# Reshaping a minibinder against a Spirosoma histidine kinase

The target is a histidine kinase from Spirosoma, or possibly one domain of it. The binding site combines helices rich in aromatic and aliphatic side chains, neighbouring strands and a C-terminal tail.

Target sequence: MKSFHDQVRIKENFKRAKVLVIEDNDDHWLFIKRAMQQCLSEITPIRAVCPQEALTFLHEWQHQEWEIPKVIIQDLYLPNRTAGWQLLRQIKQMPIPFCQVPVIMLSSSNDSNDIMEAYAFGASSYLVKPITFDGWLTYFLELRTYWWETVSLPPLHYVL

Starting minibinder, 91 residues: MKKELYERLVEAFGKLSEEYRELIEEVFRELEEAEREGKANLFAKKQSKRVIELLKKGEKFKAAIISAIIRALFPLMYISLKEMLREYRKQ

Folding the sequences together gives this model.
């Protein structure tokens, strides 16, 4: 069981955290939102339905400086691969700190060329869309564990 | 954070063998080059594949060094590496 002090630090790390989810499919959005509400209840998921809406949000947040998204979750097909790659490149061309915001790519494709291309364009992770709600829960629990709950370097001797 | 990680890896692994120190130095040098080119995440993905290849060769300590670097500096990539490790272990 996590100590009280660890739980306070976790809440402070998540305070006012935003996650931008760029997903044009309403059903996929509802699964993502529901899974995030269960696994990352401290955060506010904000949906953009298309690349232009996503860029509008990011541009407005950049000018206000008070809210940088903790992570961007982006579908590759928005509605096609060309649009998805273009959006990723545009995000990574934004001024610091916005070009440094981690992007998690989502796709039904497990094609190794798509995966490597995503990383070449600057994605931090690539998730093949789970078929089941439990798959989404598993992913977001891992995201919480390895991204939101880690506040210092891990003990190296446990990596072996 | 990178300096602290480097020092911890040298303490944990580099004192065991010069080849582990050389690997640590190689990976950090290559990471710095990738960062200058805006390719750090692609570098991390390539290193995650290298972890699997090293395990297939029986090079467990080299794989652990790279895995530790990925976990510490590329935590989102580490989620993907864990899945690759699970798949490797099933074989």
């Amino acid at each position: 069981m996590k100590s009280f002090h660890d739980q306070v630090r976790i809440k402070e790390n998540f305070k006012r955290a935003k996650v931008l989810v760029i997903e044009d499919n309403d059903d996929h959005w509802l699964f993502i939102k529901r899974a995030m509400q269960q696994c990352l209840s401290e955060i506010t998921p904000i949906r953009a339905v298309c690349p232009q809406e996503a860029l509008t949000f990011l541009h407005e947040w950049q000018h206000q400086e008070w809210e940088i998204p903790k992570v961007i979750i982006q579908d590759l097909y928005l509605p096609n691969r060309t649009a998805g790659w273009q959006l990723l490149r545009q995000i990574k061309q934004m001024p610091i700190p916005f070009c440094q915001v981690p992007v998690i790519m989502l796709s039904s494709s497990n094609d190794s060329n798509d995966i490597m291309e995503a990383y070449a364009f600057g994605a931090s992770s690539y998730l093949v869309k789970p078929i089941t709600f439990d798959g989404w829960l598993t992913y977001f629990l891992e995201l919480r564990t390895y991204w939101w709950e880690t506040v210092s370097l891990p003990p190296l001797h446990y990596v072996l | 954070m990178k300096k602290e990680l480097y020092e911890r890896l040298v303490e944990a692994f580099g004192k065991l063998s010069e080849e582990y120190r050389e690997l640590i130095e190689e990976v950090f040098r290559e990471l710095e080059e990738a960062e200058r080119e805006g390719k750090a995440n692609l570098f991390a993905k390539k290193q995650s594949k290298r972890v699997i290849e090293l395990l297939k060769k029986g090079e467990k300590f080299k794989a652990a060094i790279i895995s530790a670097i990925i976990r510490a500096l590329f935590p989102l990539m580490y989620i993907s590496l864990k899945e690759m490790l699970r798949e490797y272990r099933k074989q």

At the start, binder helices 1 and 4 hold the target's tail. Helix 3 lies against target Met116 and Tyr119, while helix 5 covers the target's surface from Tyr139 to Trp147.

All structures and binding outcomes here are computed, not measured. Each candidate is built on, and compared with, the best design so far, called the incumbent.

## 1. N41D

Does the N41D candidate lose affinity for the target? Yes, predicted affinity falls. Binder Asn41, in helix 3, hydrogen-bonds to the backbone of target Gly122 and Ala123. Aspartate cannot donate side-chain hydrogen bonds, a plausible cause, although the candidate has no reliable bound structure to check.

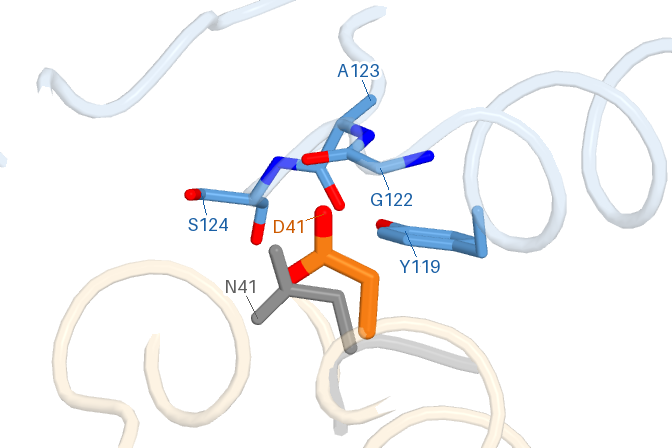
N41D laid onto the incumbent's pose, with the old side chain gray, the new one orange, and target Tyr119, Gly122, Ala123 and Ser124 blue. Only one of the repeated predictions is pictured each time, with dashes for its possible hydrogen bonds; the description keeps to bonds found in a majority of the models.

## 2. L9T

Is L9T a substitution I'd regret ordering? Probably, since modelled binding gets worse. Binder Leu9, in helix 1, rests against target Leu156. The candidate cannot be placed with confidence, but the shorter, more polar threonine presumably covers that leucine less well.

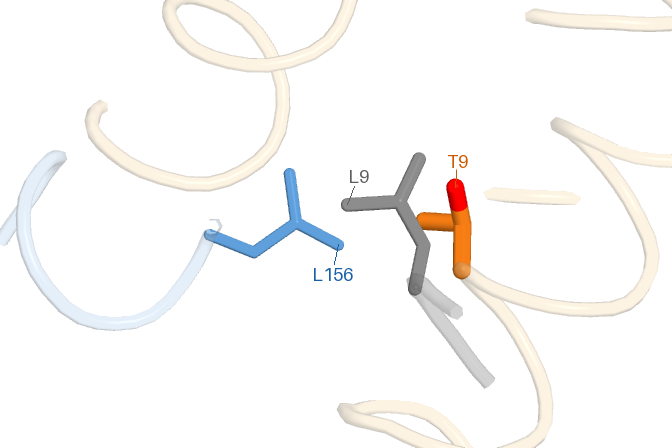
L9T overlaid on the incumbent's pose, beside target Leu156.

## 3. S80M

Judge the S80M candidate: does binding drop? Yes, it is predicted to drop. Binder Ser80, in helix 5, only grazes target Tyr119, Ser125 and Tyr126. A long nonpolar side chain may suit this spot poorly, but the candidate's placement is too uncertain to tell.

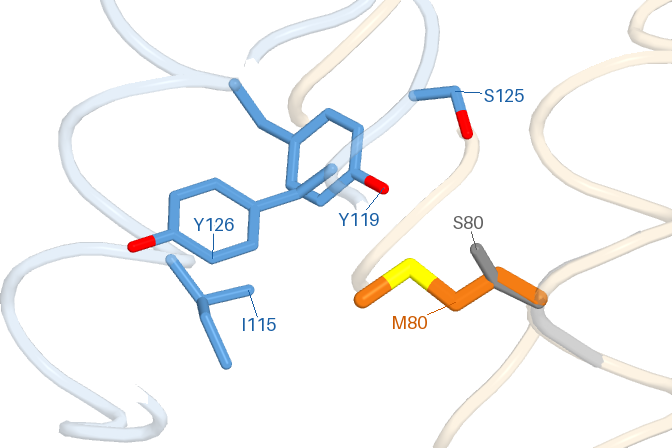
S80M overlaid on the incumbent's pose, near target Ile115, Tyr119, Ser125 and Tyr126.

## 4. A68N

Should I expect A68N to leave binding intact, or change it? Expect a large change for the better. Binder Ala68, in helix 4, touches target Val159. Asparagine instead lies against target Leu156 and His157, hydrogen-bonding to the histidine's backbone and side chain.

Binder Ala12 and Phe13 also pick up target Tyr158, while binder Arg8 loses its bond to target Pro154 and binder Ala64 leaves target Leu160. A larger, polar residue may help the tail settle into a better arrangement. A68N is carried forward.

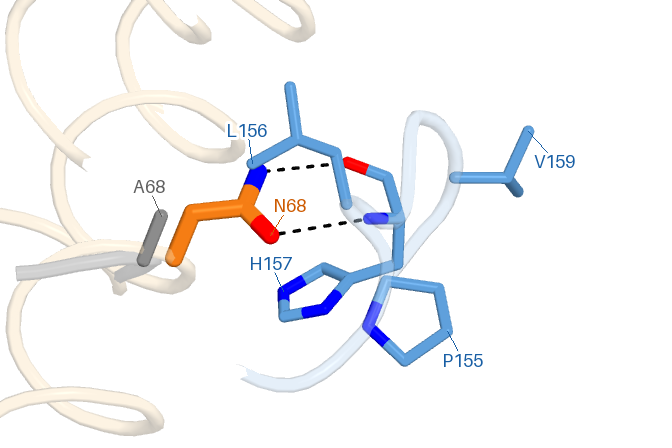
A68N with target Pro155, Leu156, His157 and Val159.

## 5. K49R, A72M and R86I

Would the candidate with K49R, A72M and R86I be preferred over the incumbent? No, the incumbent is predicted to bind far better. Binder Lys49 and Ala72 only brush the target, whereas Arg86 in helix 5 forms a salt bridge with target Glu142. Isoleucine cannot keep that bridge, and methionine might crowd the tail. With no dependable pose, neither explanation is confirmed.

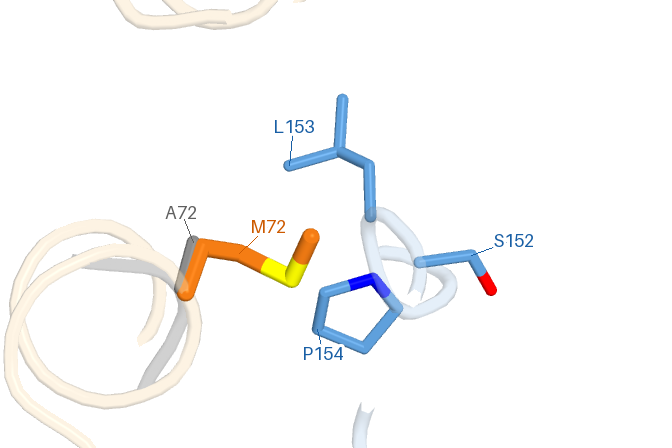
A72M overlaid on the incumbent's pose, near target Ser152, Leu153 and Pro154.

## 6. E4Y, R8Q and K49Y

Are E4Y, R8Q and K49Y together expected to enhance affinity or reduce it? They are expected to reduce it. In binder helix 1, Tyr4 keeps the glutamate's contact with target Leu153, but Gln8 scarcely reaches that residue. Binder Tyr49 gains packing against target Met116 as binder Lys45 loses it, and binder Ile79 leaves target Tyr146. The losses may outweigh the gain, though no substitution is isolated.

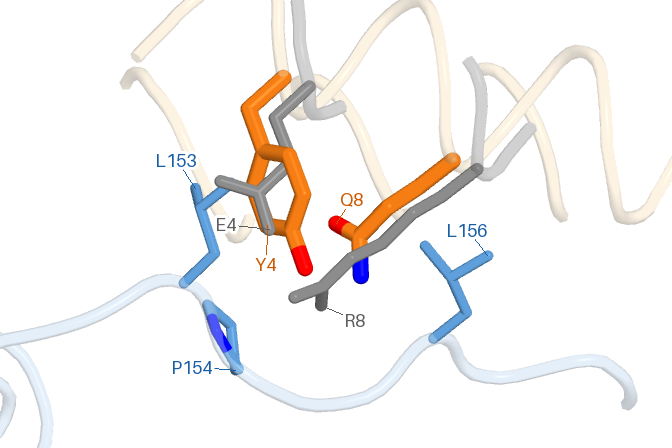
R8Q and E4Y with target Leu153, Pro154 and Leu156.

## 7. A12E, L42K and R71Y

Does the candidate with A12E, L42K and R71Y lose affinity? Yes, the predicted loss is large. Binder Ala12 normally meets target Tyr158, binder Leu42 covers target Tyr119 and Ala120, and binder Arg71 lies along target Pro154 and His157. Putting charges into nonpolar contacts is probably costly, but replacing the arginine could also matter, and no trustworthy complex emerges.

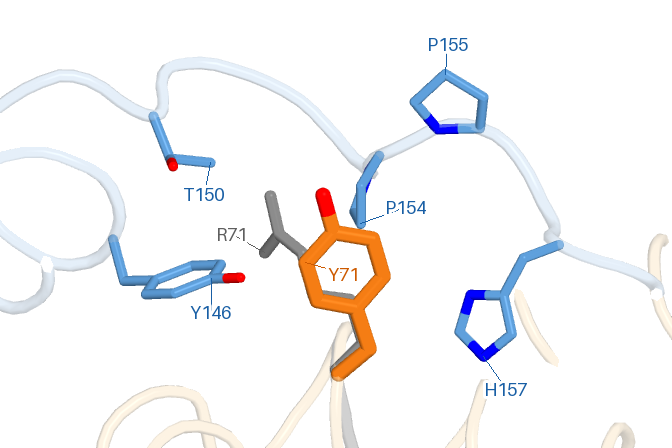
R71Y with target Tyr146, Thr150, Pro154, Pro155 and His157.

## 8. E4V, R71W and S80Y

Would I regret ordering E4V, R71W and S80Y together? Probably, as computed binding gets much worse. In the incumbent, Glu4 and Arg71 lean on the target's tail and Ser80 hydrogen-bonds to target Ser125. The bulky new rings may not fit, but the binding mode is uncertain and any of the substitutions could be responsible.

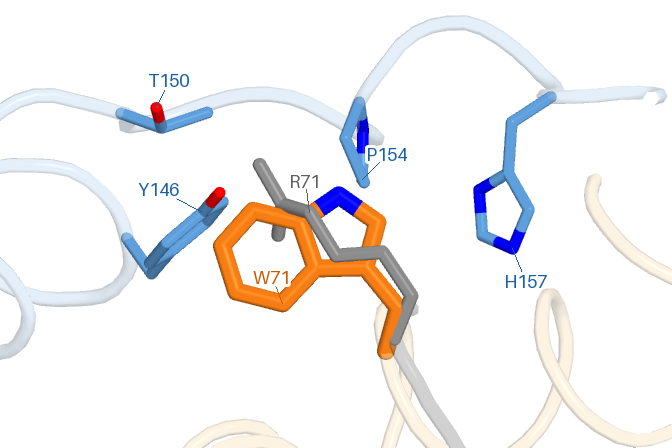
R71W with target Tyr146, Thr150, Pro154 and His157.

## 9. L42S, K49H and L85T

Judge L42S, K49H and L85T together: does binding drop? Yes, predicted binding drops sharply. Binder Leu42 covers target Tyr119 and Ala120, binder Leu85 meets target Leu160, and binder Lys49 only skims target Met116. No convincing pose results. Trading both leucines for small polar residues plausibly removes useful hydrophobic packing.

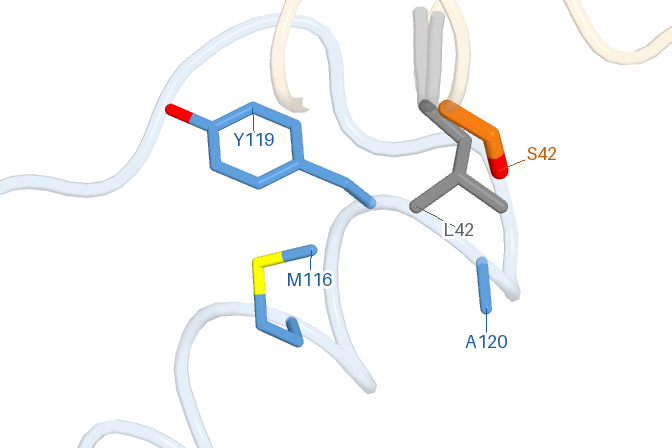
L42S overlaid on the incumbent's pose, near target Met116, Tyr119 and Ala120.

## 10. E83Q

Should I expect E83Q to leave binding intact, or change it? Expect a change for the better. Binder Glu83, in helix 5, has no lasting target contact, while glutamine settles against target Tyr139. Removing a negative charge may also ease the approach to the target helix bearing Glu142.

Among other shifts, binder Ser80 gains a hydrogen bond to target Tyr119, and binder Ile79 trades target Tyr139 for Leu127. E83Q joins A68N in the incumbent.

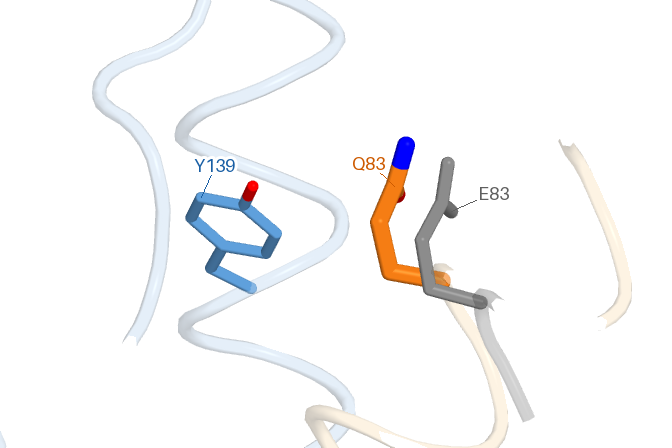
E83Q with target Tyr139.

## 11. S67A

Would S67A be preferred over the incumbent for engaging the target? No, the incumbent is modelled to bind better. Binder Ser67, in helix 4, hydrogen-bonds to target His157 and touches Leu160. Alanine keeps only the leucine contact. Binder Asn68 also loses its side-chain bond to the histidine, and binder Arg71 switches a bond from target Thr150 to His157. The serine hydroxyl seems to help organize this polar network.

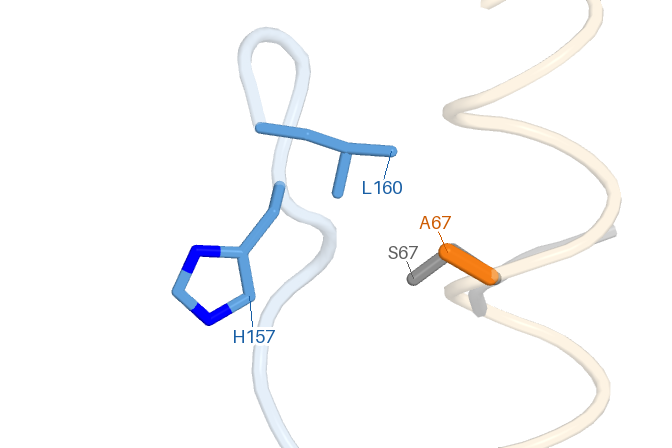
S67A with target His157 and Leu160.

## 12. K45Y, S80H and K82L

Are K45Y, S80H and K82L together expected to enhance affinity or reduce it? They are expected to enhance it. In binder helix 3, Tyr45 keeps the lysine's contacts with target Met116 and Tyr119 and adds Ile115. In helix 5, binder His80 both packs against and hydrogen-bonds to target Tyr119, giving up the serine's bonds to target Ser125 and Tyr126. Binder Leu82 rests on target Glu142 and Tyr146, which lysine hardly reaches.

Broader packing probably explains the gain, though the credit belongs to the set. All three are carried forward.

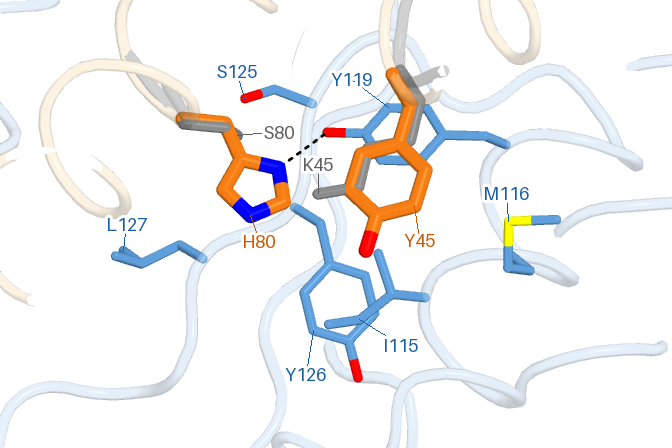
S80H and K45Y with target Ile115, Met116, Tyr119, Ser125, Tyr126 and Leu127.

## 13. F13Y

Does the F13Y candidate lose affinity? No, predicted affinity is roughly preserved. In binder helix 1, either ring lies against target Tyr158, and tyrosine adds hydrogen bonds to the backbone of target His157 and Tyr158. These may merely replace bonds to water. The incumbent keeps Phe13.

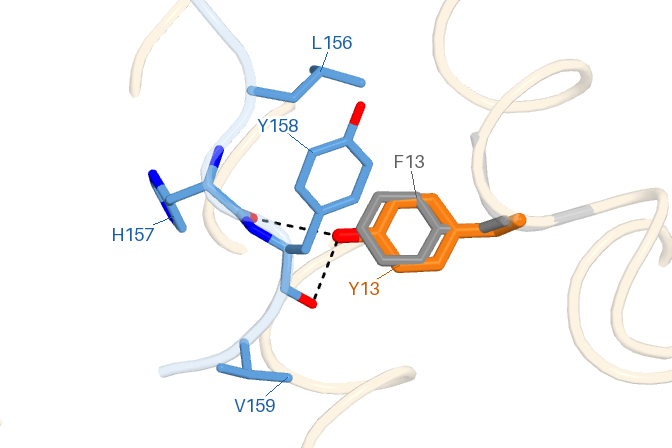
F13Y with target Leu156, His157, Tyr158 and Val159.

## 14. I79F

Is I79F a substitution I'd regret ordering? Probably, because predicted binding gets far worse. Binder Ile79, in helix 5, sits among target Tyr139, Glu142 and Leu143, and phenylalanine loses the Tyr139 contact. A flat ring may fit less well than a branched chain, although the contact changes hardly explain so large a penalty.

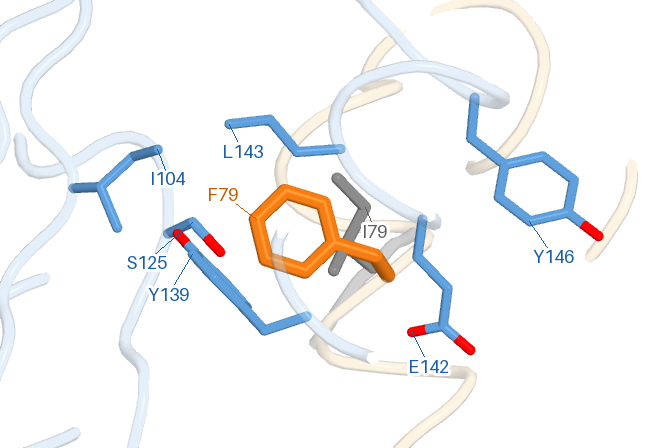
I79F with target Ile104, Ser125, Tyr139, Glu142, Leu143 and Tyr146.

## 15. N68R

Judge the N68R candidate: does binding drop? No, computed binding holds about steady. Arginine gives up binder Asn68's contacts with target Leu156 and His157 without finding a stable partner. Helix 1 also loses some tail packing, while binder Ile79 gains target Tyr146. The contacts do not explain the tie, which suggests that asparagine's particular hydrogen bonds are dispensable in this incumbent. Asn68 stays.

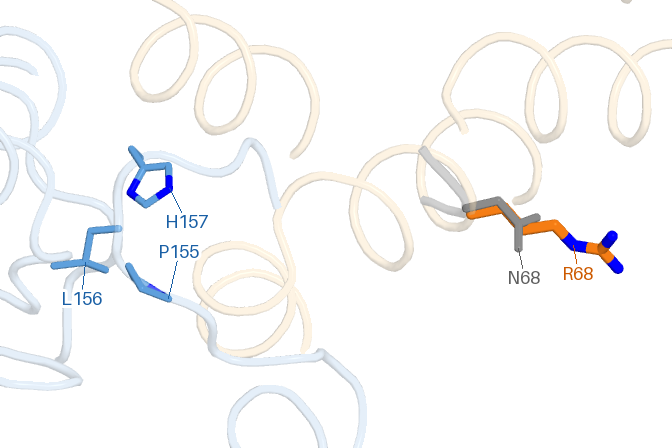
N68R with target Pro155, Leu156 and His157.

## 16. R89Y

Should I expect R89Y to leave binding intact, or change it? Expect it to stay about the same. Binder Arg89, late in helix 5, hydrogen-bonds to the backbone of target Leu160. Tyrosine does likewise and adds packing, perhaps of little value at a chain end that may be mobile. The incumbent is unchanged.

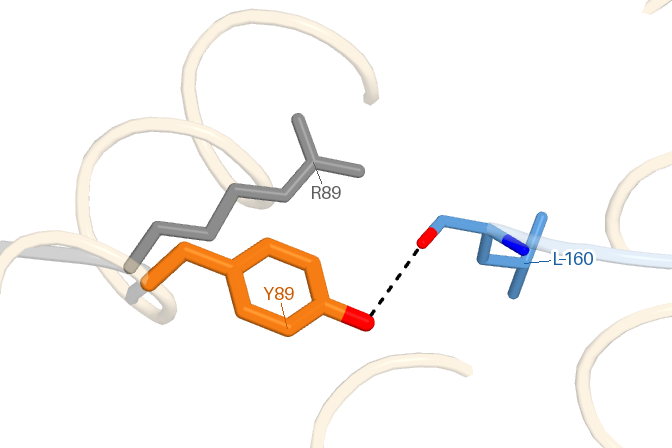
R89Y with target Leu160.

## What this target wants

The best design carries K45Y, A68N, S80H, K82L and E83Q. It has a confidently modelled interface and is predicted to bind far better than the start.

Its sequence: MKKELYERLVEAFGKLSEEYRELIEEVFRELEEAEREGKANLFAYKQSKRVIELLKKGEKFKAAIISNIIRALFPLMYIHLLQMLREYRKQ

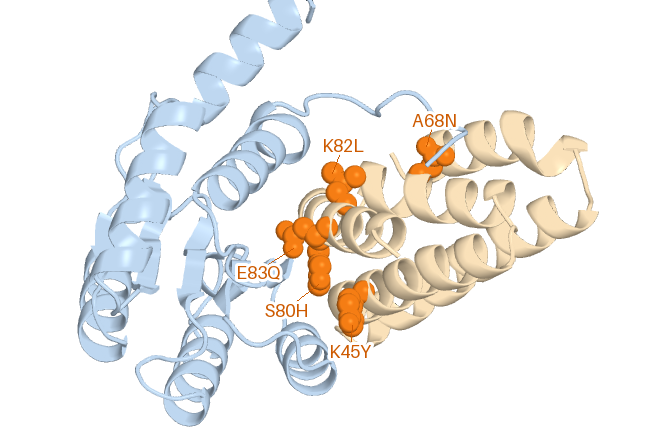
The whole final complex, with the target pale blue, the binder pale orange and side chains that differ from the start as orange spheres.

Along the target's tail, the predictions favor nonpolar packing from binder Leu9, an aromatic ring at position 13 and a hydroxyl at 67. At 68, asparagine beats alanine, and arginine later does about as well as asparagine.

Around target Met116 and Tyr119, they favor a neutral amide at binder position 41 and, judging from combined substitutions, leucine at 42, tyrosine at 45 and histidine at 80. Against the target helix bearing Tyr139 and Glu142, they favor branched isoleucine at binder position 79 and neutral glutamine at 83, with less direct support for Leu82 and the Arg86 salt bridge.

The predictions argue against acidic residues at binder positions 41 and 83, threonine at 9, alanine at 67, methionine at 80 and especially phenylalanine at 79. Aromatic replacements for binder Arg71 and polar ones for Leu42 are suspect too, though seen only in combinations. Extra contacts with the tail do not by themselves improve predicted binding.